Biochemist: Which surface of the target, an EthD family reductase, does this 94-residue minibinder cover?

The target sequence is MDSFKAISCWSAPRPGEVEEFERHYWEVHVPLAAAIPGTVSLTLTRTDEGLEGAPPSYYRVAETVFESREALAAAMRTPQWAALRADAAVMHERFGVTLANGLGTPRPVELSAGG

The starting binder is GFETKDLEEGIFMAGKRVFVVPEDAKSARENLEKLIEHVKAGRVPEKGTYIIVVPVPGADVEEVRKVVEEFKEKFEKLIEGVKVALFQDFLKNQ

Modelled complex:
């Protein structure tokens, strides 16, 4: 009930631009994301594979956990957020990538033995 | 890991860089003047510092660029080898 998660999913860059995208992502975008106040964690995933032989639905996924819904709302008013959003627009223009965002409350599930 | 630090409103450090996020040319000038004071106080790394000015969406980018150009020499005198750039120009130079 305390945590609130933002999930950000990027589409794949154009063929031939993956190396340049990854350099930008790690050198520019990620440091800005990491600077957002009120974050508890930031986890980054590159999906190179799809499930059971299918193509992956996303290329780069970021999961950012905030202390609360209110912490995220406060974060959205910071200059760090403004800079991150400015960079997201640049990524769209430069690499042709699209961004899909979802916000929600994570709910842990107790795992049973032999699952 | 990436280190981050708020220096003050509109000015923060992330990784090896200092970000300045002005709303307009007036804010850009004020932010950069304040950043000079942070440099003099030793709150900014002395080597390899890259100062990147990111105007908020909707800002007059060209007016902010003029301010960035005005301040380049001032920072170069304070930190040998410092780079100062508007975000859009930083991205073009890789």
């Amino acid at each position: 009930m305390d945590s609130f998660k933002a999930i950000s999913c990027w589409s794949a860059p154009r063929p031939g631009e993956v190396e340049e995208f990854e350099r930008h992502y790690w050198e520019v975008h990620v440091p800005l994301a990491a600077a957002i106040p009120g974050t508890v964690s930031l986890t980054l995933t590159r999906t190179d594979e799809g499930l059971e032989g299918a193509p992956p639905s996303y290329y780069r996924v970021a999961e950012t956990v905030f202390e609360s819904r209110e912490a995220l709302a406060a974060a959205m008013r910071t200059p760090q957020w403004a800079a991150l959003r400015a960079d997201a627009a640049v990524m769209h223009e430069r690499f042709g990538v699209t961004l899909a965002n979802g916000l929600g409350t994570p709910r842990p599930v107790e795992l049973s033995a032999g699952g | 890991g990436f280190e981050t630090k708020d220096l003050e409103e509109g000015i923060f450090m992330a990784g090896k860089r200092v970000f300045v996020v002005p709303e307009d040319a007036k804010s850009a000038r004020e932010n950069l003047e304040k950043l000079i004071e942070h440099v003099k106080a030793g709150r900014v790394p002395e080597k390899g510092t890259y100062i990147i000015v990111v105007p908020v969406p909707g800002a007059d980018v060209e007016e902010v660029r003029k301010v960035v150009e005005e301040f380049k020499e001032k920072f170069e005198k304070l930190i040998e080898g410092v780079k100062v750039a508007l975000f859009q120009d930083f991205l073009k130079n890789q």

Structural biologist: It covers a helical face where the target's hydrophobic V28, P31, L32, P79, A83 and V90 lie among polar H24 and Q80 and acidic E27 and D87. All structures and binding effects here are model predictions, so experiments might show something different.

Biochemist: In the first trial, does binding survive the binder replacements V21M, L91E and Q94Y?

Structural biologist: No, predicted binding weakens sharply, with no reliable placement on the target. Originally, binder loop residue V21 rests on target P79, Q94 grazes target R23, and L91 in helix 4 nestles against target H24, V28 and V90. A charge in that largely nonpolar patch could be costly, but L91E is not tested alone.

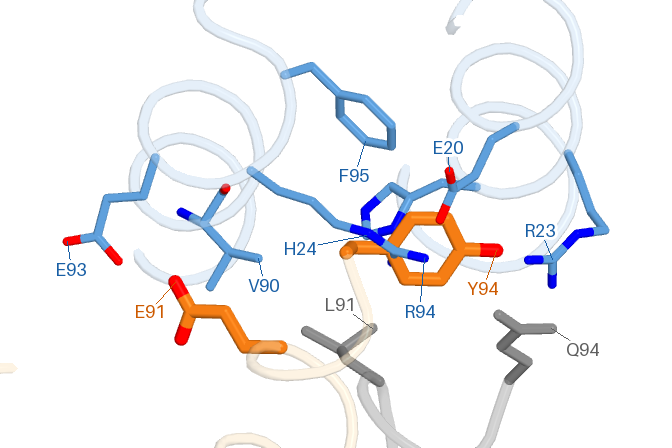
Binder L91E and Q94Y with target R23, H24 and V90, showing old side chains in gray, new ones in orange and target residues in blue. The close-ups each come from a single predicted structure, whose polar contacts are dashed; the text follows the consensus of the predictions, so the two can differ.

Biochemist: Should I prioritize D6E, A14D and L91I together?

Structural biologist: No particular reason; predicted binding is about unchanged, though the binder sits differently. Its position 6 loses a hydrogen bond to target Q80, position 14 moves from skimming target P31 and A35 to meeting A86, and position 91 relocates to target A88, H92 and L99. The starting design remains the current lead.

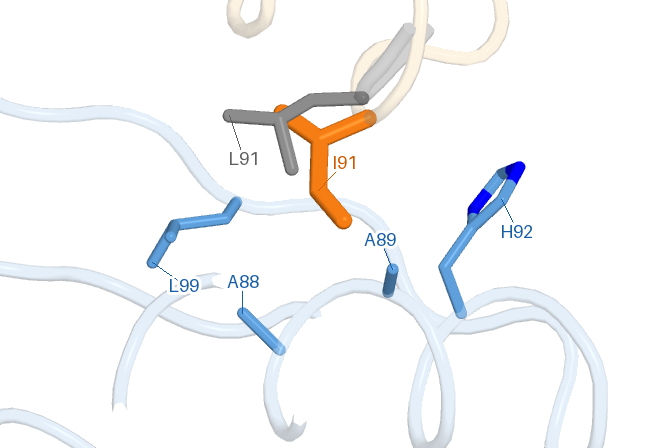
Binder L91I with target A88, H92 and L99.

Biochemist: Does F75L make a better or a worse binder?

Structural biologist: A better one, by prediction, and it becomes the current lead. Neither side chain at this helix 3 position steadily touches the target. Binder V56 gains contact with target A82, so the benefit may come indirectly from repacking within the binder.

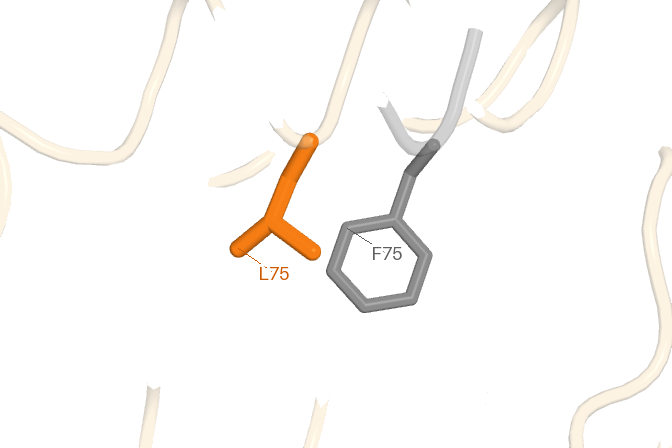
Binder F75L, with no target residue near enough to draw.

Biochemist: Does binding survive E9P intact?

Structural biologist: Yes, it is predicted to stay about level. This binder loop position makes no lasting target contact before or after, and apparently accepts proline's restricted backbone. The replacement is not kept.

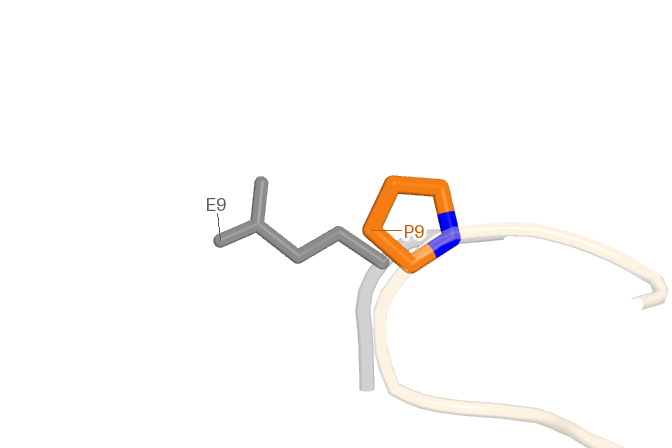
Binder E9P, with no target residue near enough to draw.

Biochemist: Should F87D be a priority?

Structural biologist: No, computed binding falls steeply, and no convincing complex emerges. Binder F87, in helix 4, lies against target V28 and D87. Aspartate probably both removes hydrophobic packing and repels the target's D87.

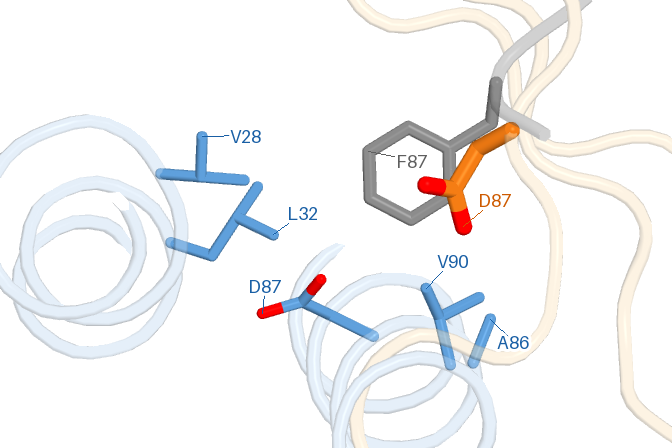
Binder F87D with target V28, D87 and V90.

Biochemist: Is the binder better or worse with L91M?

Structural biologist: Neither; modelled binding is comparable, and the current lead stands. Methionine keeps target H24 and V90 but loses V28, while binder A14 picks up target P31. A flexible hydrophobic chain seems an adequate substitute for leucine.

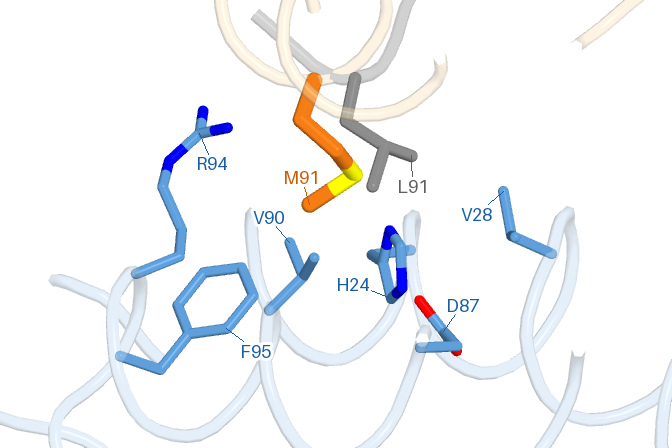
Binder L91M with target H24, V28 and V90.

Biochemist: Does binding hold up with F19Y?

Structural biologist: Yes, and it is predicted to improve, so Y19 joins the current lead. Either ring, on binder strand 2, leans on target L32. Tyrosine preserves that packing and adds a hydroxyl, but no new contact explains the gain.

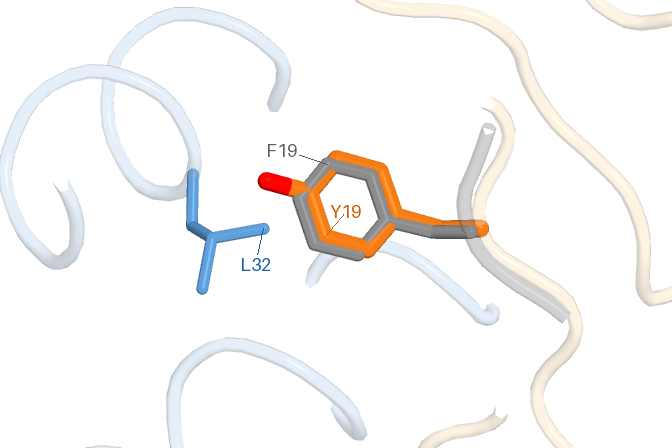
Binder F19Y with target L32.

Biochemist: Would you prioritize R17V, Y19R and L91V?

Structural biologist: No, expected binding drops heavily, and the binder has no dependable placement. Valine cannot reproduce the hydrogen bond from binder R17, on strand 2, to the backbone of target E27. Arginine brings charge toward target L32, and valine at binder position 91 has less reach toward target H24, V28 and V90. Any of these could contribute.

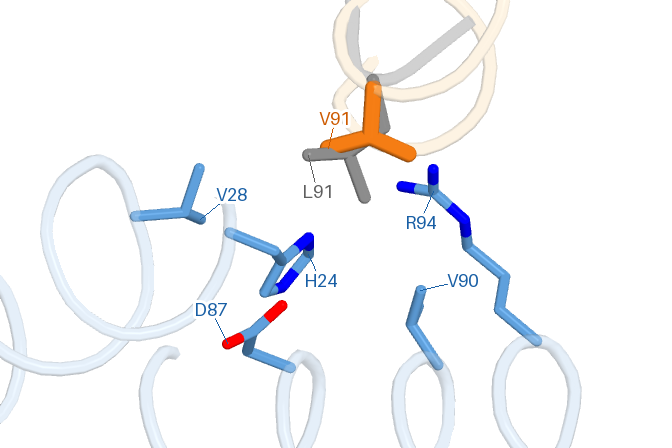
Binder L91V with target H24, V28 and V90.

Biochemist: Do A14V and F87L make it better or worse?

Structural biologist: Better in the model, and both enter the current lead. On binder strand 1, A14 only brushes target A35, whereas the larger V14 settles on target P31. Binder L87 keeps target D87 and trades V28 for A86 and V90. Nearby, binder L91 loses its contacts, binder F90 reaches target V28, and binder Q88 meets target V90 and forms a backbone hydrogen bond with target R94. Neither replacement can be credited alone.

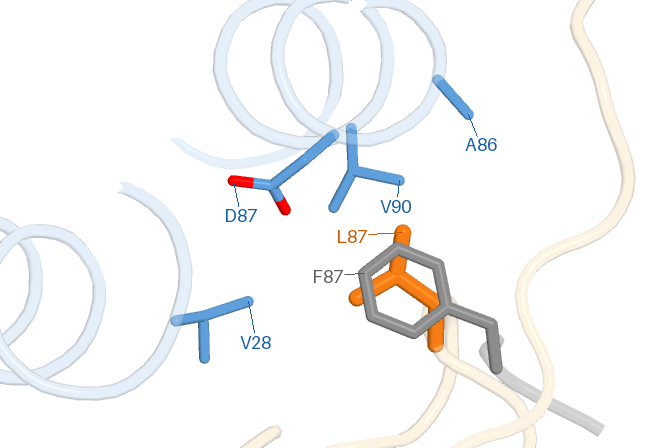
Binder F87L with target V28, A86, D87 and V90.

Biochemist: Does binding survive R17Y with Y19K?

Structural biologist: No, it is predicted to be far weaker, with no trustworthy bound arrangement. In the current lead, binder R17 both hydrogen-bonds to the backbone of target E27 and forms a salt bridge with its side chain. Tyrosine lacks the necessary charge, and lysine may cover target L32 less well than a ring, though their effects are not separated.

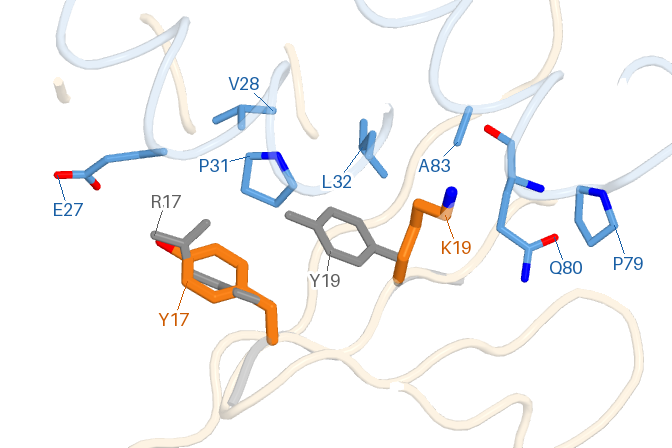
Binder R17Y and Y19K with target E27, P31 and L32.

Biochemist: Should I favor F2P, V21I and F90L when choosing what to make?

Structural biologist: No, predicted binding falls a long way. Binder position 2 in helix 1 lets go of target V30, P31 and A34, position 90 now only grazes target H24 and V28, and binder D6 and R17 lose hydrogen bonds. Binder I21 extends from target P79 to Q80 and A83, and binder Y19 bonds to the backbone of target E27, but such gains apparently cannot compensate.

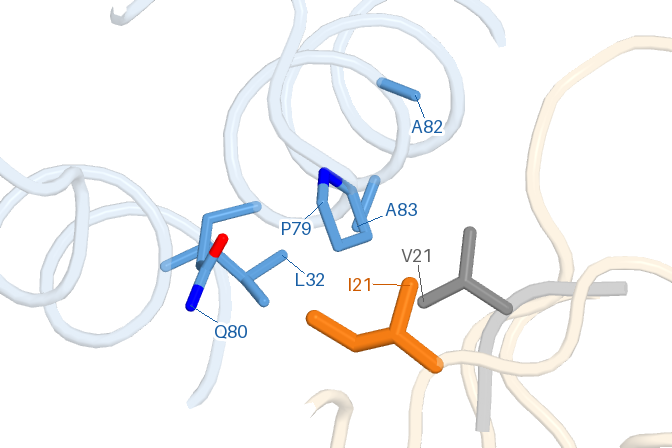
Binder V21I with target P79, Q80 and A83.

Biochemist: Does Q88G give a better or a worse binder?

Structural biologist: A much worse one, as modelled. Binder Q88 packs against target V90 and has a backbone hydrogen bond with target R94; glycine hardly reaches V90. Binder F90 also loses its bond to R94. Glycine removes packing surface and may loosen helix 4.

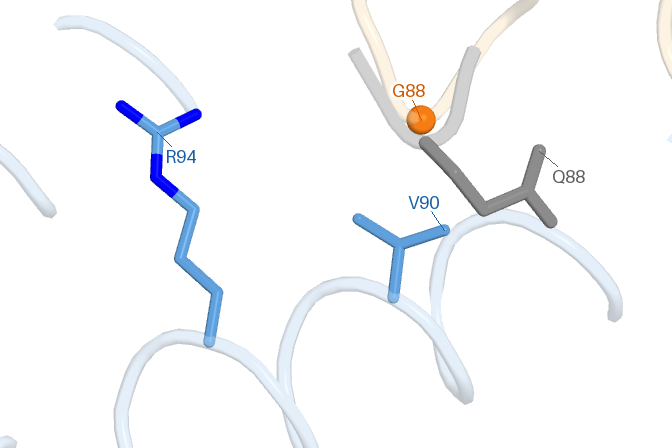
Binder Q88G with target V90 and R94.

Biochemist: Does binding withstand F2R, L87F and Q94I?

Structural biologist: Yes, and the prediction improves, so all three pass into the current lead. Binder F87 covers target V28, D87 and V90, binder L91 returns to target H24 and V28, and binder F12 gains target A83. Meanwhile, binder Q88 and F90 lose contacts, R2 gives up phenylalanine's packing, and I94 leaves target R23 to skim E27 and V28. The restored ring may reseat helix 4, but this trial does not isolate it.

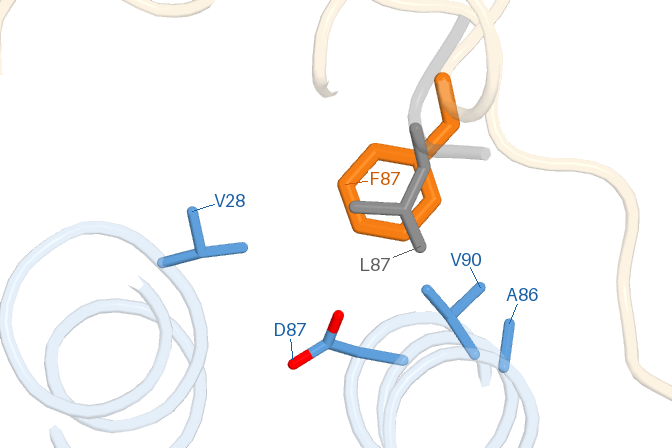
Binder L87F with target V28, D87 and V90.

Biochemist: Do R17E and I94V deserve priority?

Structural biologist: No, computed binding is far poorer, with no clear docking position. Binder I94 has only glancing contact, whereas R17 bonds to the backbone of target E27. Glutamate cannot donate that bond and would face another acid, making R17E the likelier cause, though unproven.

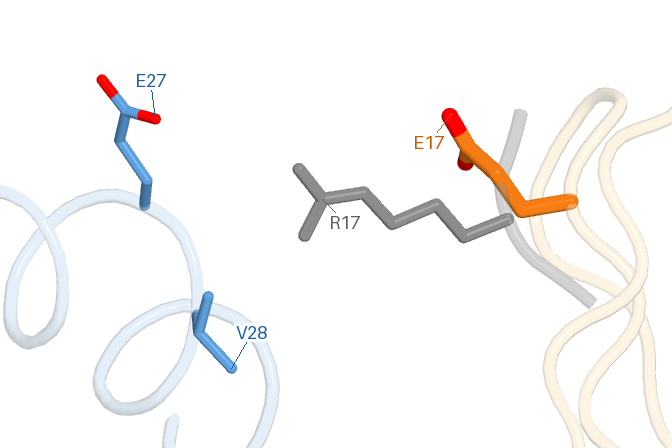
Binder R17E with target E27 and V28.

Biochemist: Is L91F a change for better or worse?

Structural biologist: Much worse for predicted binding. The binder's new ring retains target H24 and V28 but loses V90. Since methionine is tolerated in an earlier design, I infer that a rigid, bulky ring fits this spot poorly.

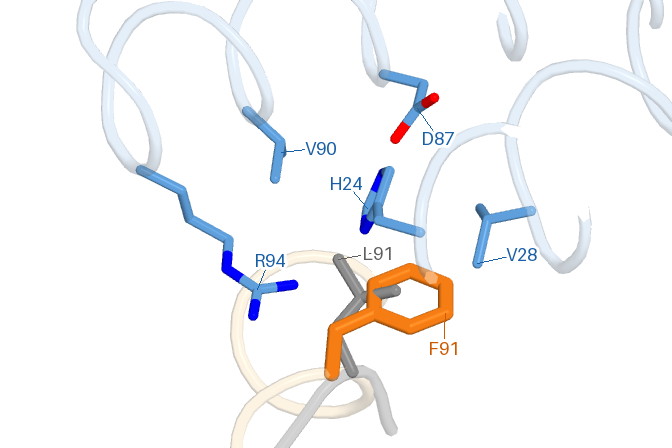
Binder L91F with target H24, V28 and V90.

Biochemist: Does binding survive F12Y intact?

Structural biologist: No, it weakens greatly in the model, which finds no secure placement. Binder F12, on strand 1, sits among target L32, P79, Q80 and A83. An added hydroxyl may crowd that site or be buried without a hydrogen-bond partner.

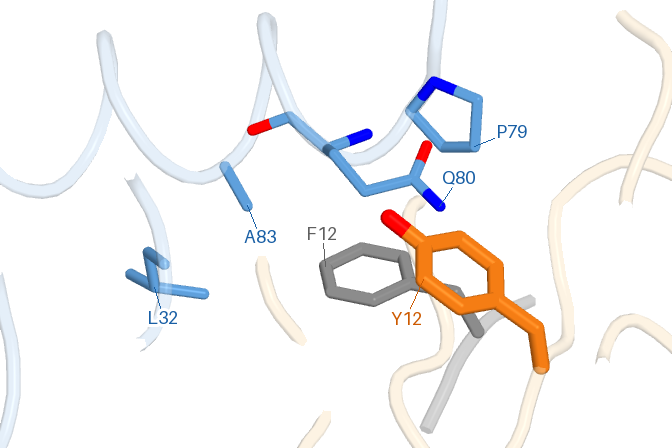
Binder F12Y with target L32, P79, Q80 and A83.

Biochemist: Should I prioritize F87H?

Structural biologist: Not especially; expected binding is similar, so phenylalanine stays. Histidine exchanges packing on target V28, D87 and V90 for a hydrogen bond to D87. Binder Q88 picks up target V90, and binder I94 meets target R23 and V28, plausibly helping to balance the loss.

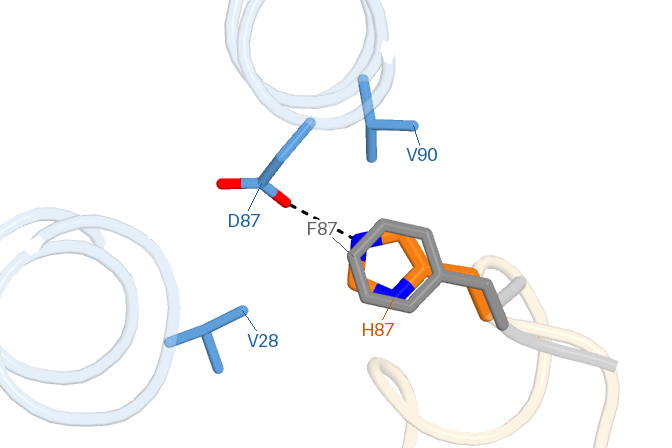
Binder F87H with target V28, D87 and V90.

Biochemist: Is the binder better or worse with V14T and V21M?

Structural biologist: Worse, by prediction. The binder's more polar T14 shifts from target P31 to A35, and its longer M21 from target P79 to A82 and A83. Binder R2 and T4 gain contacts, but V54 loses target A83 and P57 loses target R85 and A86. Either replacement might disturb the fit.

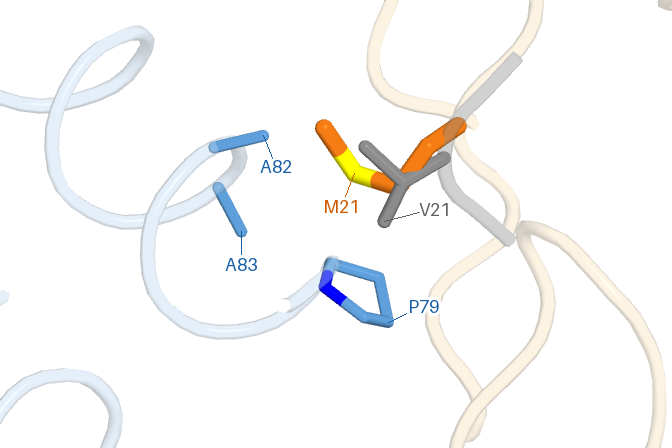
Binder V21M with target P79, A82 and A83.

Biochemist: Does binding hold with G10L and F87L?

Structural biologist: No, predicted binding weakens. Binder loop position 10 just brushes target P79 either way. Binder L87 keeps target D87 but loses V28 and V90, although binder Q88 takes up V90. Leucine at 87 also appears in an earlier improvement, so its effect may depend on context, or G10L may be responsible.

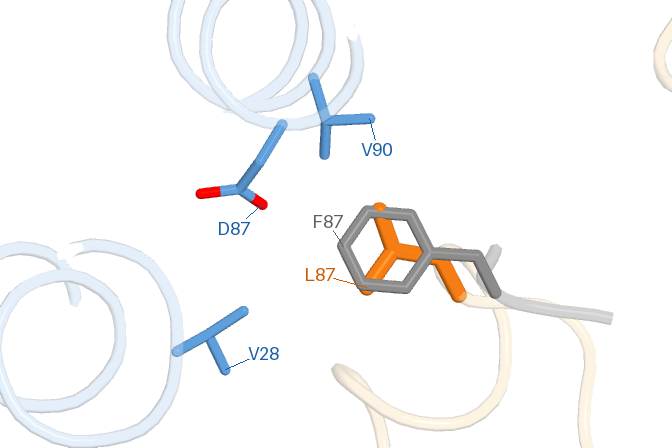
Binder F87L with target V28, D87 and V90.

Biochemist: Which design comes out best overall?

Structural biologist: The one carrying F2R, A14V, F19Y, F75L and Q94I. It is predicted to bind far better than the start, with a confidently modelled interface.

Its sequence is GRETKDLEEGIFMVGKRVYVVPEDAKSARENLEKLIEHVKAGRVPEKGTYIIVVPVPGADVEEVRKVVEEFKEKLEKLIEGVKVALFQDFLKNI

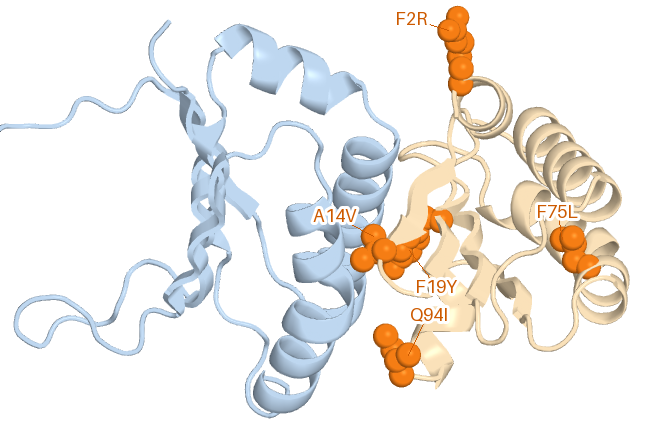
The whole final complex, with the target pale blue, the binder pale orange and side chains that differ from the start as orange spheres.

Biochemist: What does this target want from a binder?

Structural biologist: The predictions favor closely fitted hydrophobic packing. On the binder's strands, that means phenylalanine at 12 between target L32 and A83, tyrosine at 19 on target L32 and, judging from combined replacements, valine at 14 on target P31 and arginine at 17 bonding to target E27. Binder V21, V54 and P57 add compact nonpolar contacts along the target's P79 to A86 stretch, while leucine at binder position 75 seems to help indirectly.

In binder helix 4, they favor phenylalanine or histidine at 87 beside target D87, and leucine or methionine at 91 against target H24 and V90. They argue against tyrosine at 12, aspartate at 87, glycine at 88 and phenylalanine at 91, and, less certainly, against losing arginine at 17 or putting a charge at 19 or 91.